User: How can a small protein grip a site that mixes greasy side chains with charged groups and exposed backbone, where any polar atom it buries must give up water? The target is a WYL domain-containing protein from Halobacteria, and the binder is an 88-residue minibinder.

Target sequence: MTAASREIVASERVHEQYVLDVQITRYVPDGETEPRYRFDAPEHTDIAFDDPEMATLYADIYFAVNGFVEAGTGDRGVPPEVMQAGKDTLAAYLVTQTSINWVASFYGAEPTRIERYISWVREKAEEIRTQVEKSN

Starting binder: QDDDDDDDEGALVITLPDGESYVYEYDDDDPEDVAVVGKIMQLLIEYAQKNGKLPDGAVRLEDPGEIDGKAPKISPEEALQKILAILQ

Folding the sequences together gives this model.
Amino acid sequence: MTAASREIVASERVHEQYVLDVQITRYVPDGETEPRYRFDAPEHTDIAFDDPEMATLYADIYFAVNGFVEAGTGDRGVPPEVMQAGKDTLAAYLVTQTSINWVASFYGAEPTRIERYISWVREKAEEIRTQVEKSN
Amino acid sequence: QDDDDDDDEGALVITLPDGESYVYEYDDDDPEDVAVVGKIMQLLIEYAQKNGKLPDGAVRLEDPGEIDGKAPKISPEEALQKILAILQ
């Protein structure tokens, strides 16, 4: 009973490939016309986005904190790894779930501060990915 | 001198519709605090996704050093109950 698994990858495309078998996969769900962007990482639960920039930001957060498992069965919460990584990482995570304006309101700050937090997370993620490449 | 980062890791300021504010101070190194704050934020995320915004001024994330200590401090359980009441 493997015919479906052999054929389903034909409709999916890698949107972005990262180190450590992490990637973002573009697909169109059954019965829909708009693409979705799924974050794929080893042993990570499924999470998908409508906006590819949010999927990319989610991947940056994943690298910046050295990985996490999205909250699984039971009570879903903000991952402890994100909570413990500081306000810049938390802000970036909340943006992937809501919006820059919502997070700015929650922080009592201007949206430009949230954008700065995001840029810091992206820089940390790039540094980590670069070091992984140099390790092998 | 090693006491500078104790108790000052983070705070949620919760303002009820009547204008009364409460402070839940949490420690990023305490697993119970991290779990409660994570759950509170998930509830806020779900509300924001359904409604497009938080109620104005209902919950804010603050550094404890920026709070002048006027609002009463509350327990994690009290904070969760106030959040649930606001989000109904």

Reply: It has to match the shape while replacing the hydrogen bonds that water supplied. All structures and binding effects here are predicted, and none is measured. Each variant is compared with the parent sequence, the best design up to that point.

User: In the binder's second helix, Met41 rests on target Val78, Leu90 and Phe106, Gln42 meets target Gly77, and Gln49 hydrogen-bonds to the backbone of target Gln97. Would you expect methionine 41 to tyrosine, glutamine 42 to threonine and glutamine 49 to threonine to loosen the hold?

Reply: Yes, the predicted hold loosens greatly. Thr42 bonds to the backbone of target Gly77, but Tyr41 loses target Leu90 and Thr49 hardly reaches target Gln97. A backbone hydrogen bond between binder Gly38 and target Val78 also disappears. The rigid tyrosine may displace the helix, though no single mutation can be blamed.

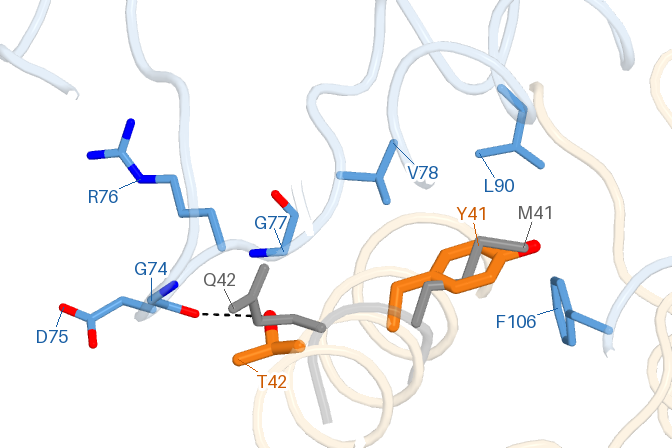
Methionine 41 to tyrosine and glutamine 42 to threonine near target Gly77, Val78, Leu90 and Phe106, with old side chains gray, new ones orange and target residues blue. In every panel, a dashed line is a polar contact in that particular model; some don't hold up in repeat predictions, and the text doesn't count them.

User: Binder Gly38 makes that backbone bond with target Val78. Assess whether glycine 38 to phenylalanine damages binding.

Reply: It does; predicted binding suffers badly. The ring lies against target Arg76 and Val78, but the bond is gone, binder Val34 leaves target Pro80 and Met83, and binder Met41 leaves target Leu90. The bulk probably wedges the surfaces apart.

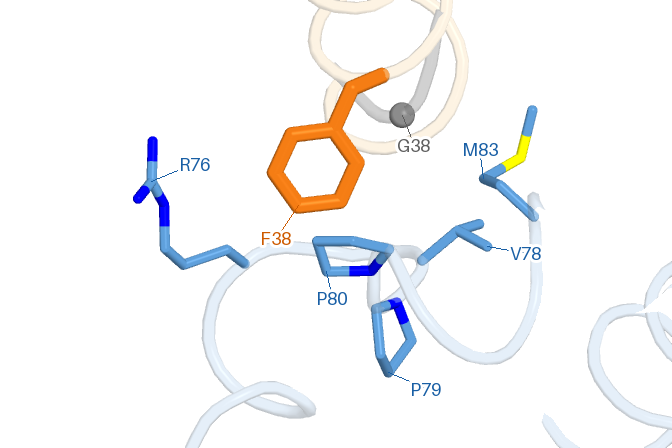
Glycine 38 to phenylalanine beside target Arg76, Val78, Pro80 and Met83.

User: Binder Leu44, on the same helix, touches target Trp102 and Phe106. What's the binding outcome of leucine 44 to tyrosine?

Reply: A large predicted reduction. The modelled complex is too uncertain for its contacts to be read, so crowding by the larger, more polar side chain is only a guess.

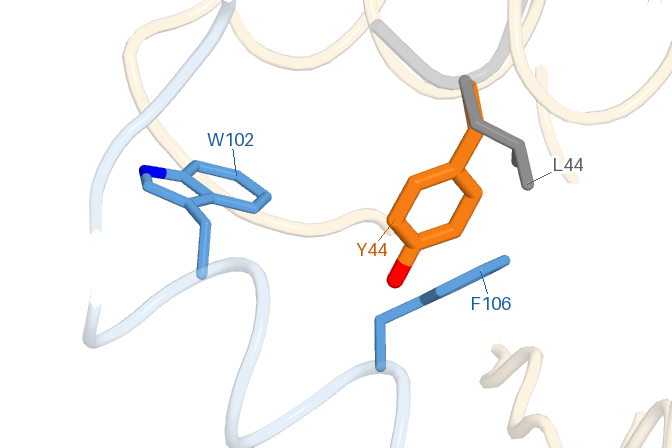
Leucine 44 to tyrosine beside target Trp102 and Phe106.

User: Binder Gln49 bonds to target Gln97, and the binder's loop residue Leu54 touches target Trp102. In its third strand, Leu61 contacts target Phe106 and Tyr107, pairing backbones with the former. Do glutamine 49 to glutamate, leucine 54 to arginine and leucine 61 to histidine leave binding unchanged?

Reply: No, computed binding goes down. Arg54 touches target Trp102 and Phe106 and bonds to Ser105, and His61 keeps the old contacts. However, Glu49 loses its bond and binder Met41 loses target Leu90. Placing polar groups against aromatic rings may cost more than the new bonds repay.

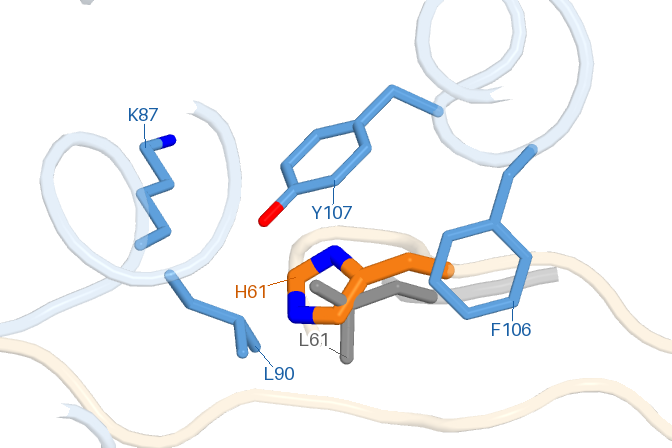
Leucine 61 to histidine near target Lys87, Leu90, Phe106 and Tyr107.

User: Asp28, in a binder loop, only grazes target Met83 and Gln84. Does aspartate 28 to arginine impair binding?

Reply: No, it improves predicted binding, and this variant becomes the parent sequence. Arg28 settles against both residues, and binder Val34 gains contact with target Gln84. Arginine's long chain probably covers surface that the short aspartate cannot reach.

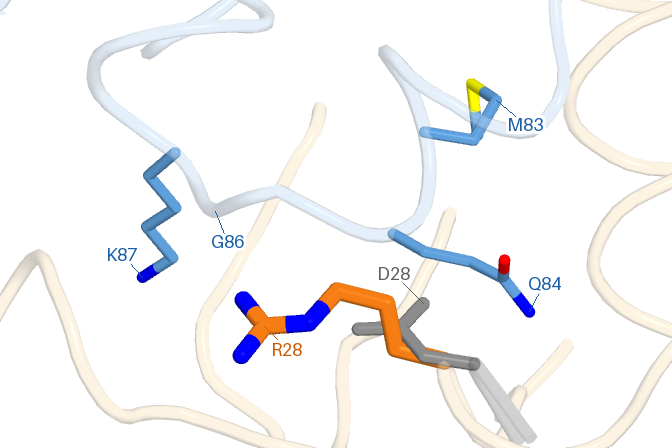
Aspartate 28 to arginine beside target Met83 and Gln84.

User: Ile45, in the binder's second helix, sits against target Leu94, Gln97 and Thr98. Would you expect isoleucine 45 to valine to loosen the hold?

Reply: Yes, the modelled hold loosens. Val45 keeps only target Thr98, and binder Gly38 loses its backbone bond, although binder Gln42 picks up target Arg76. Being one carbon smaller apparently leaves this spot underfilled.

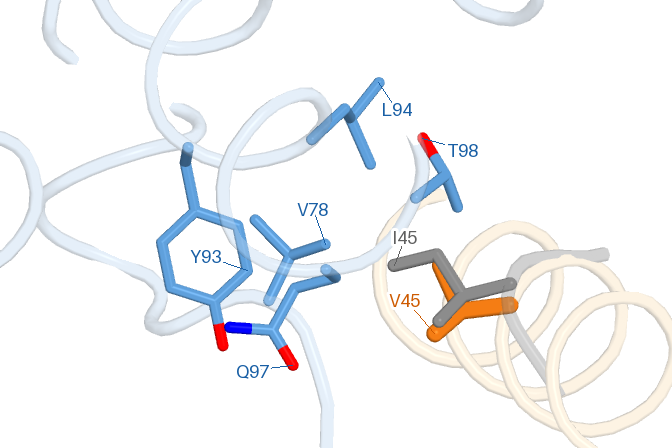
Isoleucine 45 to valine near target Leu94, Gln97 and Thr98.

User: Asp5 and Asp7, in the binder's first helix, make no lasting contact, while binder Gln42 now lies along target Gly72, Thr73 and Gly77. Assess whether aspartate 5 to histidine, aspartate 7 to leucine and glutamine 42 to leucine damage binding.

Reply: They do; predicted binding suffers. His5 and Leu7 find no steady partner, and Leu42 touches target Gly74 and Gly77. That target loop may prefer a polar neighbour for its backbone, but the mutations are not separated here.

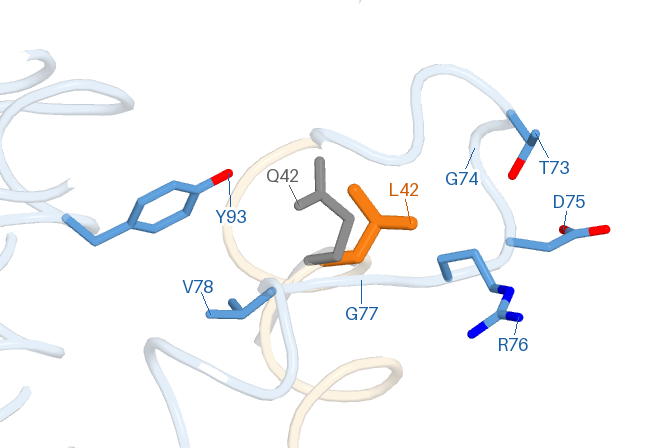
Glutamine 42 to leucine beside target Thr73, Gly74 and Gly77.

User: On the binder's second helix, Lys39 skims that loop and Ala48 touches target Trp102. On its third strand, Arg60 brushes target Ser105 and Phe106. What's the binding outcome of lysine 39 to glutamate, alanine 48 to phenylalanine and arginine 60 to glutamine?

Reply: No meaningful shift is predicted, so the parent sequence stays. Binder Glu39 and Glu46 form salt bridges with target Arg76, Phe48 adds target Thr98, and Gln60 bonds to the backbone of target Ser105. Losses, including binder Leu44's contact with target Phe106, may offset these gains.

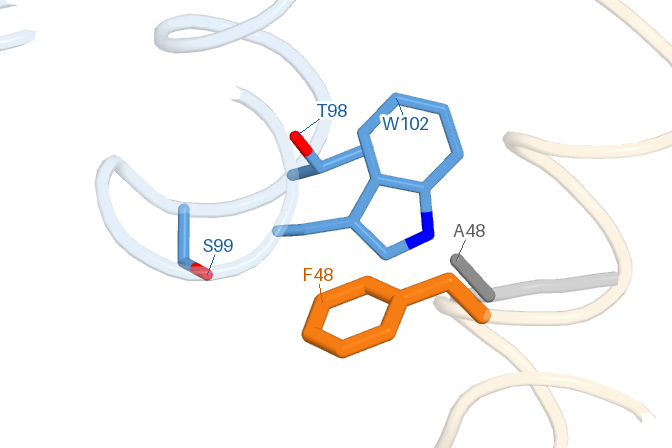
Alanine 48 to phenylalanine near target Thr98, Ser99 and Trp102.

User: Binder Gln42 still meets target Gly72, Thr73 and Gly77. Does glutamine 42 to phenylalanine alone leave binding unchanged?

Reply: No, predicted binding goes down. Phe42 contacts target Arg76 and Gly77, giving up Gly72 and Thr73. A flexible amide probably fits this glycine-rich loop better than a nonpolar ring.

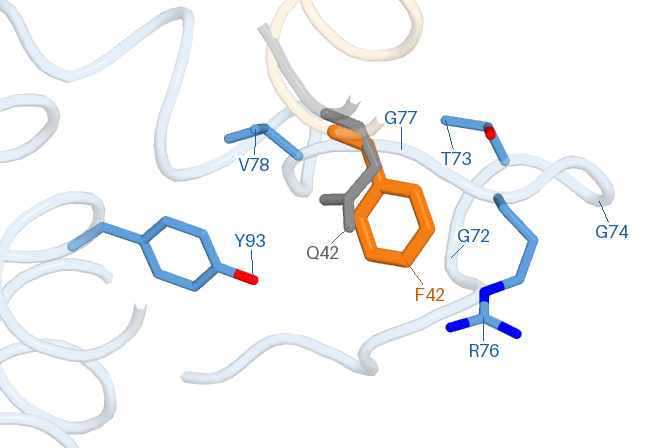
Glutamine 42 to phenylalanine beside target Gly72, Thr73, Arg76 and Gly77.

User: Binder Asp5 has no steady partner, Leu12 in the binder's first strand touches target Phe106, and binder Arg60 brushes target Ser105 and Phe106. Do aspartate 5 to glutamate, leucine 12 to isoleucine and arginine 60 to tryptophan impair binding?

Reply: Yes, computed binding is severely impaired. Glu5 stays unengaged and Trp60 reaches target Tyr107 and Gly108, but Ile12 loses target Phe106, and binder Met41 trades target Met83 for Val78. Either the altered branching or the large ring could disturb the hydrophobic core of the interface.

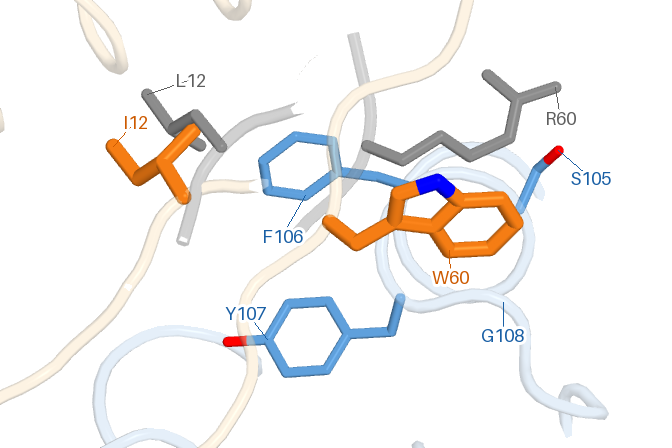
Arginine 60 to tryptophan and leucine 12 to isoleucine near target Phe106, Tyr107 and Gly108.

User: Binder Asp7 makes no stable contact. Would you expect aspartate 7 to asparagine to loosen the hold?

Reply: No, the predicted hold is unchanged, and the mutation is not kept. Asn7 also lacks a partner, so this charge seems to matter little.

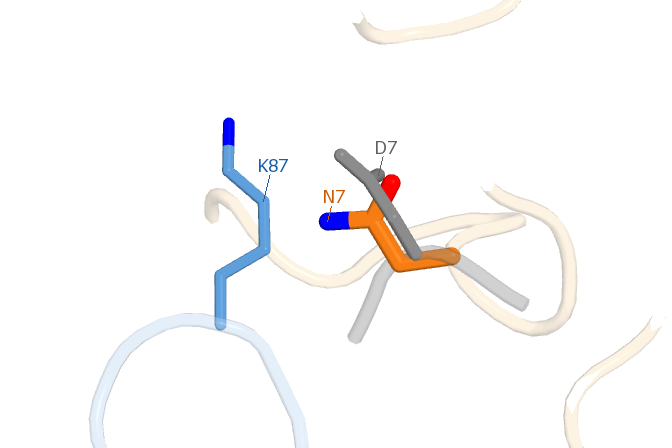
Aspartate 7 to asparagine, with target Lys87.

User: Gly10, in the binder's first strand, has no steady contact. Binder Met41 touches target Met83, Leu90 and Phe106, and Lys53, in a binder loop, grazes target Trp102. Assess whether glycine 10 to glutamine, methionine 41 to leucine and lysine 53 to proline damage binding.

Reply: They don't; predicted binding improves, and all three enter the parent sequence. Gln10 reaches target Lys87, Leu41 keeps methionine's partners, and Pro53 remains peripheral. Binder Arg28 and Gln42 gain hydrogen bonds to the backbones of target Gln84 and Gly72, respectively, and binder Asp56 bonds to target Ser105, though binder Leu44 loses target Phe106. Each new residue restricts backbone or side-chain motion, which may steady the binding face, but the credit belongs to the set.

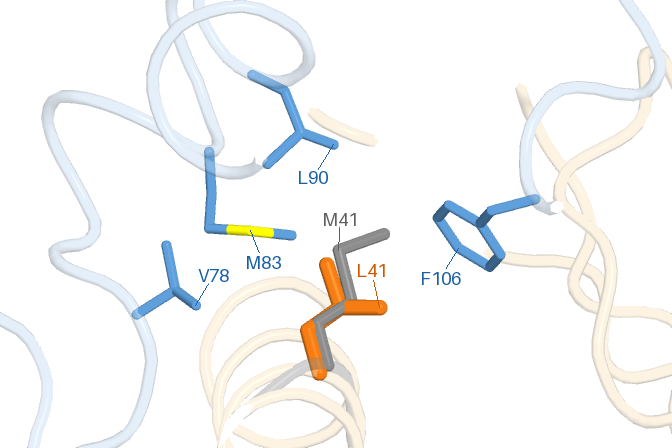
Methionine 41 to leucine among target Val78, Met83, Leu90 and Phe106.

User: Asp6, in the binder's first helix, has no regular contact with the target. What's the binding outcome of aspartate 6 to glutamine?

Reply: No meaningful shift in predicted binding, and the parent sequence stands. Gln6 is likewise unengaged, probably too distant to matter.

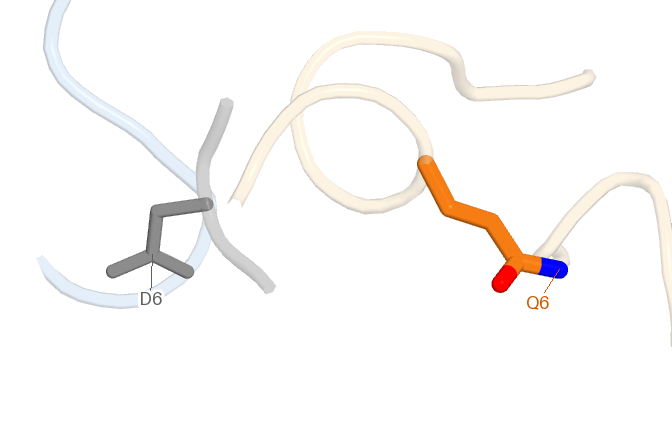
Aspartate 6 to glutamine, with the old binder laid onto the new pose and no target residue close enough to draw.

User: Binder Gln10 touches target Lys87, binder Arg28 meets target Gln84 and Gly86, and binder Leu61 lies on target Phe106 and Tyr107. Do glutamine 10 to valine, arginine 28 to leucine and leucine 61 to phenylalanine leave binding unchanged?

Reply: No, modelled binding goes down. Phe61 adds target Leu90, and Leu28 touches target Met83 while its backbone bonds to target Gln84. But Val10 loses target Lys87, and binder Gln42 lets go of target Gly72 and Thr73. The extra greasy contact apparently fails to replace what the long polar side chains provide.

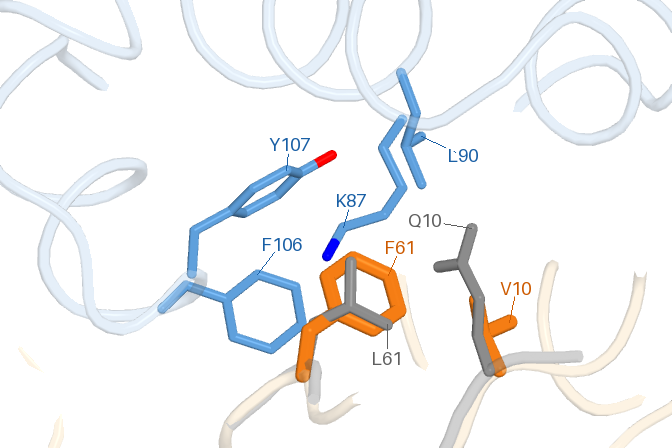
Leucine 61 to phenylalanine and glutamine 10 to valine near target Lys87, Leu90, Phe106 and Tyr107.

User: Glu46, in the binder's second helix, skims target Thr73 and Gly74. Binder Ala48 touches target Trp102, and binder Arg60 brushes target Ser105 and Phe106. Do glutamate 46 to aspartate, alanine 48 to phenylalanine and arginine 60 to glutamine impair binding?

Reply: No; predicted binding is left intact, with no gain to carry forward. Phe48 spreads over target Thr98, Ser99 and Trp102, and Gln60 again bonds to target Ser105. Asp46 has no steady contact and binder Gln42 loses its bond to target Gly72, so the changes may cancel.

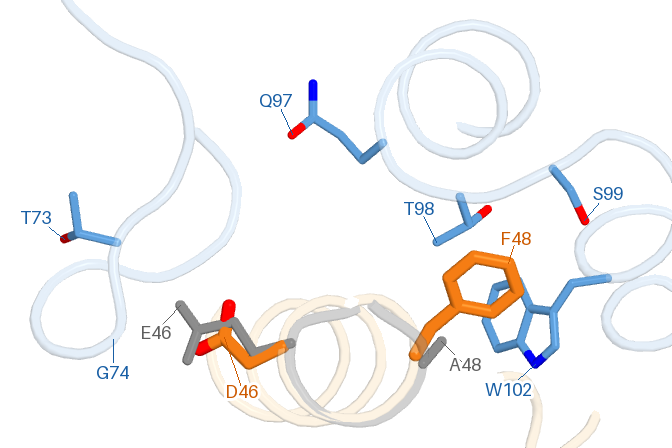
Alanine 48 to phenylalanine and glutamate 46 to aspartate near target Thr73, Gly74, Thr98 and Trp102.

User: Binder Glu32 sits in the second helix without a steady target partner. Would you expect glutamate 32 to lysine to loosen the hold?

Reply: No, the expected hold is unchanged, as is the parent sequence. Lys32 finds no partner either, which probably explains why reversing the charge is tolerated.

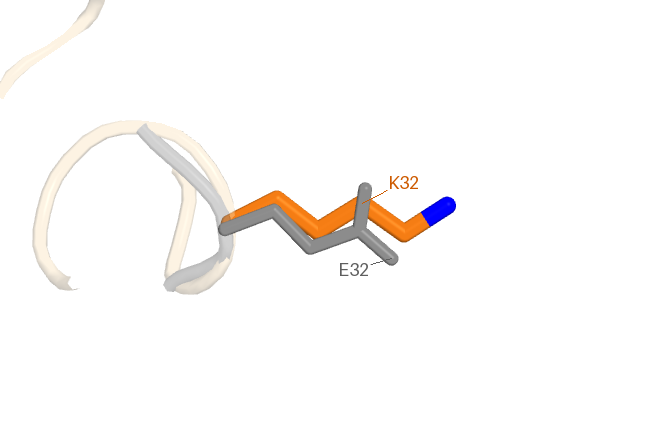
Glutamate 32 to lysine, with no target residue close enough to draw.

User: Binder Gly38 pairs its backbone with target Val78. Assess whether glycine 38 to serine damages binding.

Reply: It doesn't; predicted binding is stable, and the parent sequence keeps glycine. Ser38 still bonds to the backbone of target Val78. Binder Leu41 and Leu44 gain contacts, while binder Arg28, Val34 and Gln42 lose some. There seems to be room for serine, though not for phenylalanine.

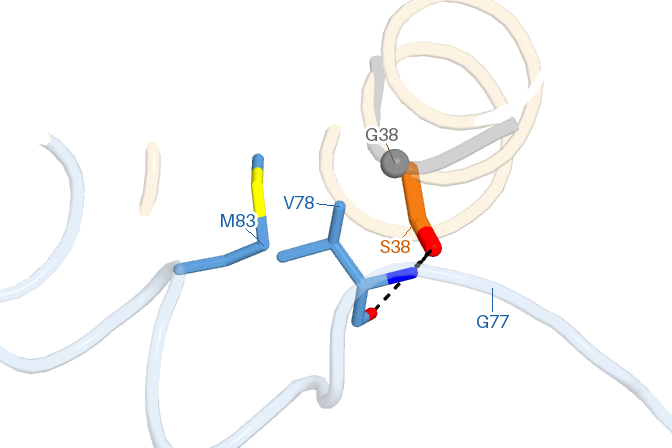
Glycine 38 to serine beside target Gly77, Val78 and Met83.

User: Which design comes out best overall?

Reply: The one combining aspartate 28 to arginine, glycine 10 to glutamine, methionine 41 to leucine and lysine 53 to proline. It is predicted to bind far better than the starting binder, with a confidently modelled interface.

Final binder: QDDDDDDDEQALVITLPDGESYVYEYDRDDPEDVAVVGKILQLLIEYAQKNGPLPDGAVRLEDPGEIDGKAPKISPEEALQKILAILQ

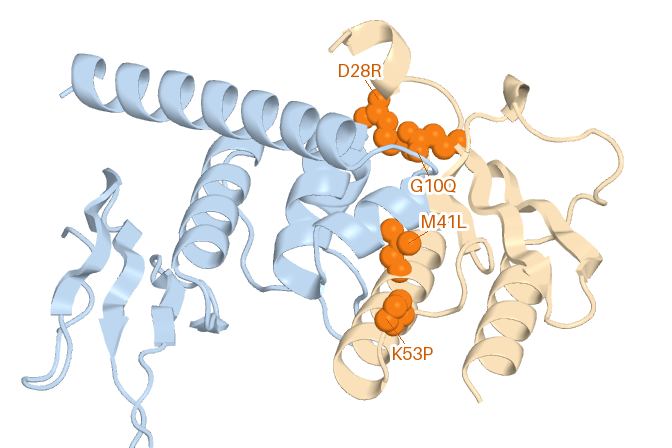
The final complex, with the target pale blue, the binder pale orange and side chains that differ from the start as orange spheres.

User: What does this target want from a binder?

Reply: The predictions favor a helix of closely fitting aliphatic side chains. Binder Val34 and Val37 cover target Met83, binder Leu41 spans target Met83, Leu90 and Phe106, binder Leu44 meets target Trp102, and binder Ile45 fills the space by target Leu94, Gln97 and Thr98. From the binder's strands, Leu12 and Leu61 close around target Phe106.

Around that core, they favor hydrogen bonds to the target's backbone: from a small residue at binder position 38 to Val78, from glutamines at 42 and 49 to Gly72 and Gln97, from arginine at 28 to Gln84, and from the backbone at 61 to Phe106. Binder Gln10 touches target Lys87, and binder Asp63 forms a salt bridge with it.

Single mutations argue against aromatic rings at binder positions 38, 42 and 44, and against shortening Ile45. The evidence against tyrosine at 41, isoleucine at 12, tryptophan at 60 or replacing Leu61 is less direct, since each comes with other mutations. Changing the charge at binder positions 6, 7 or 32 does little, and the variants with phenylalanine at 48 show that added contacts need not improve predicted binding.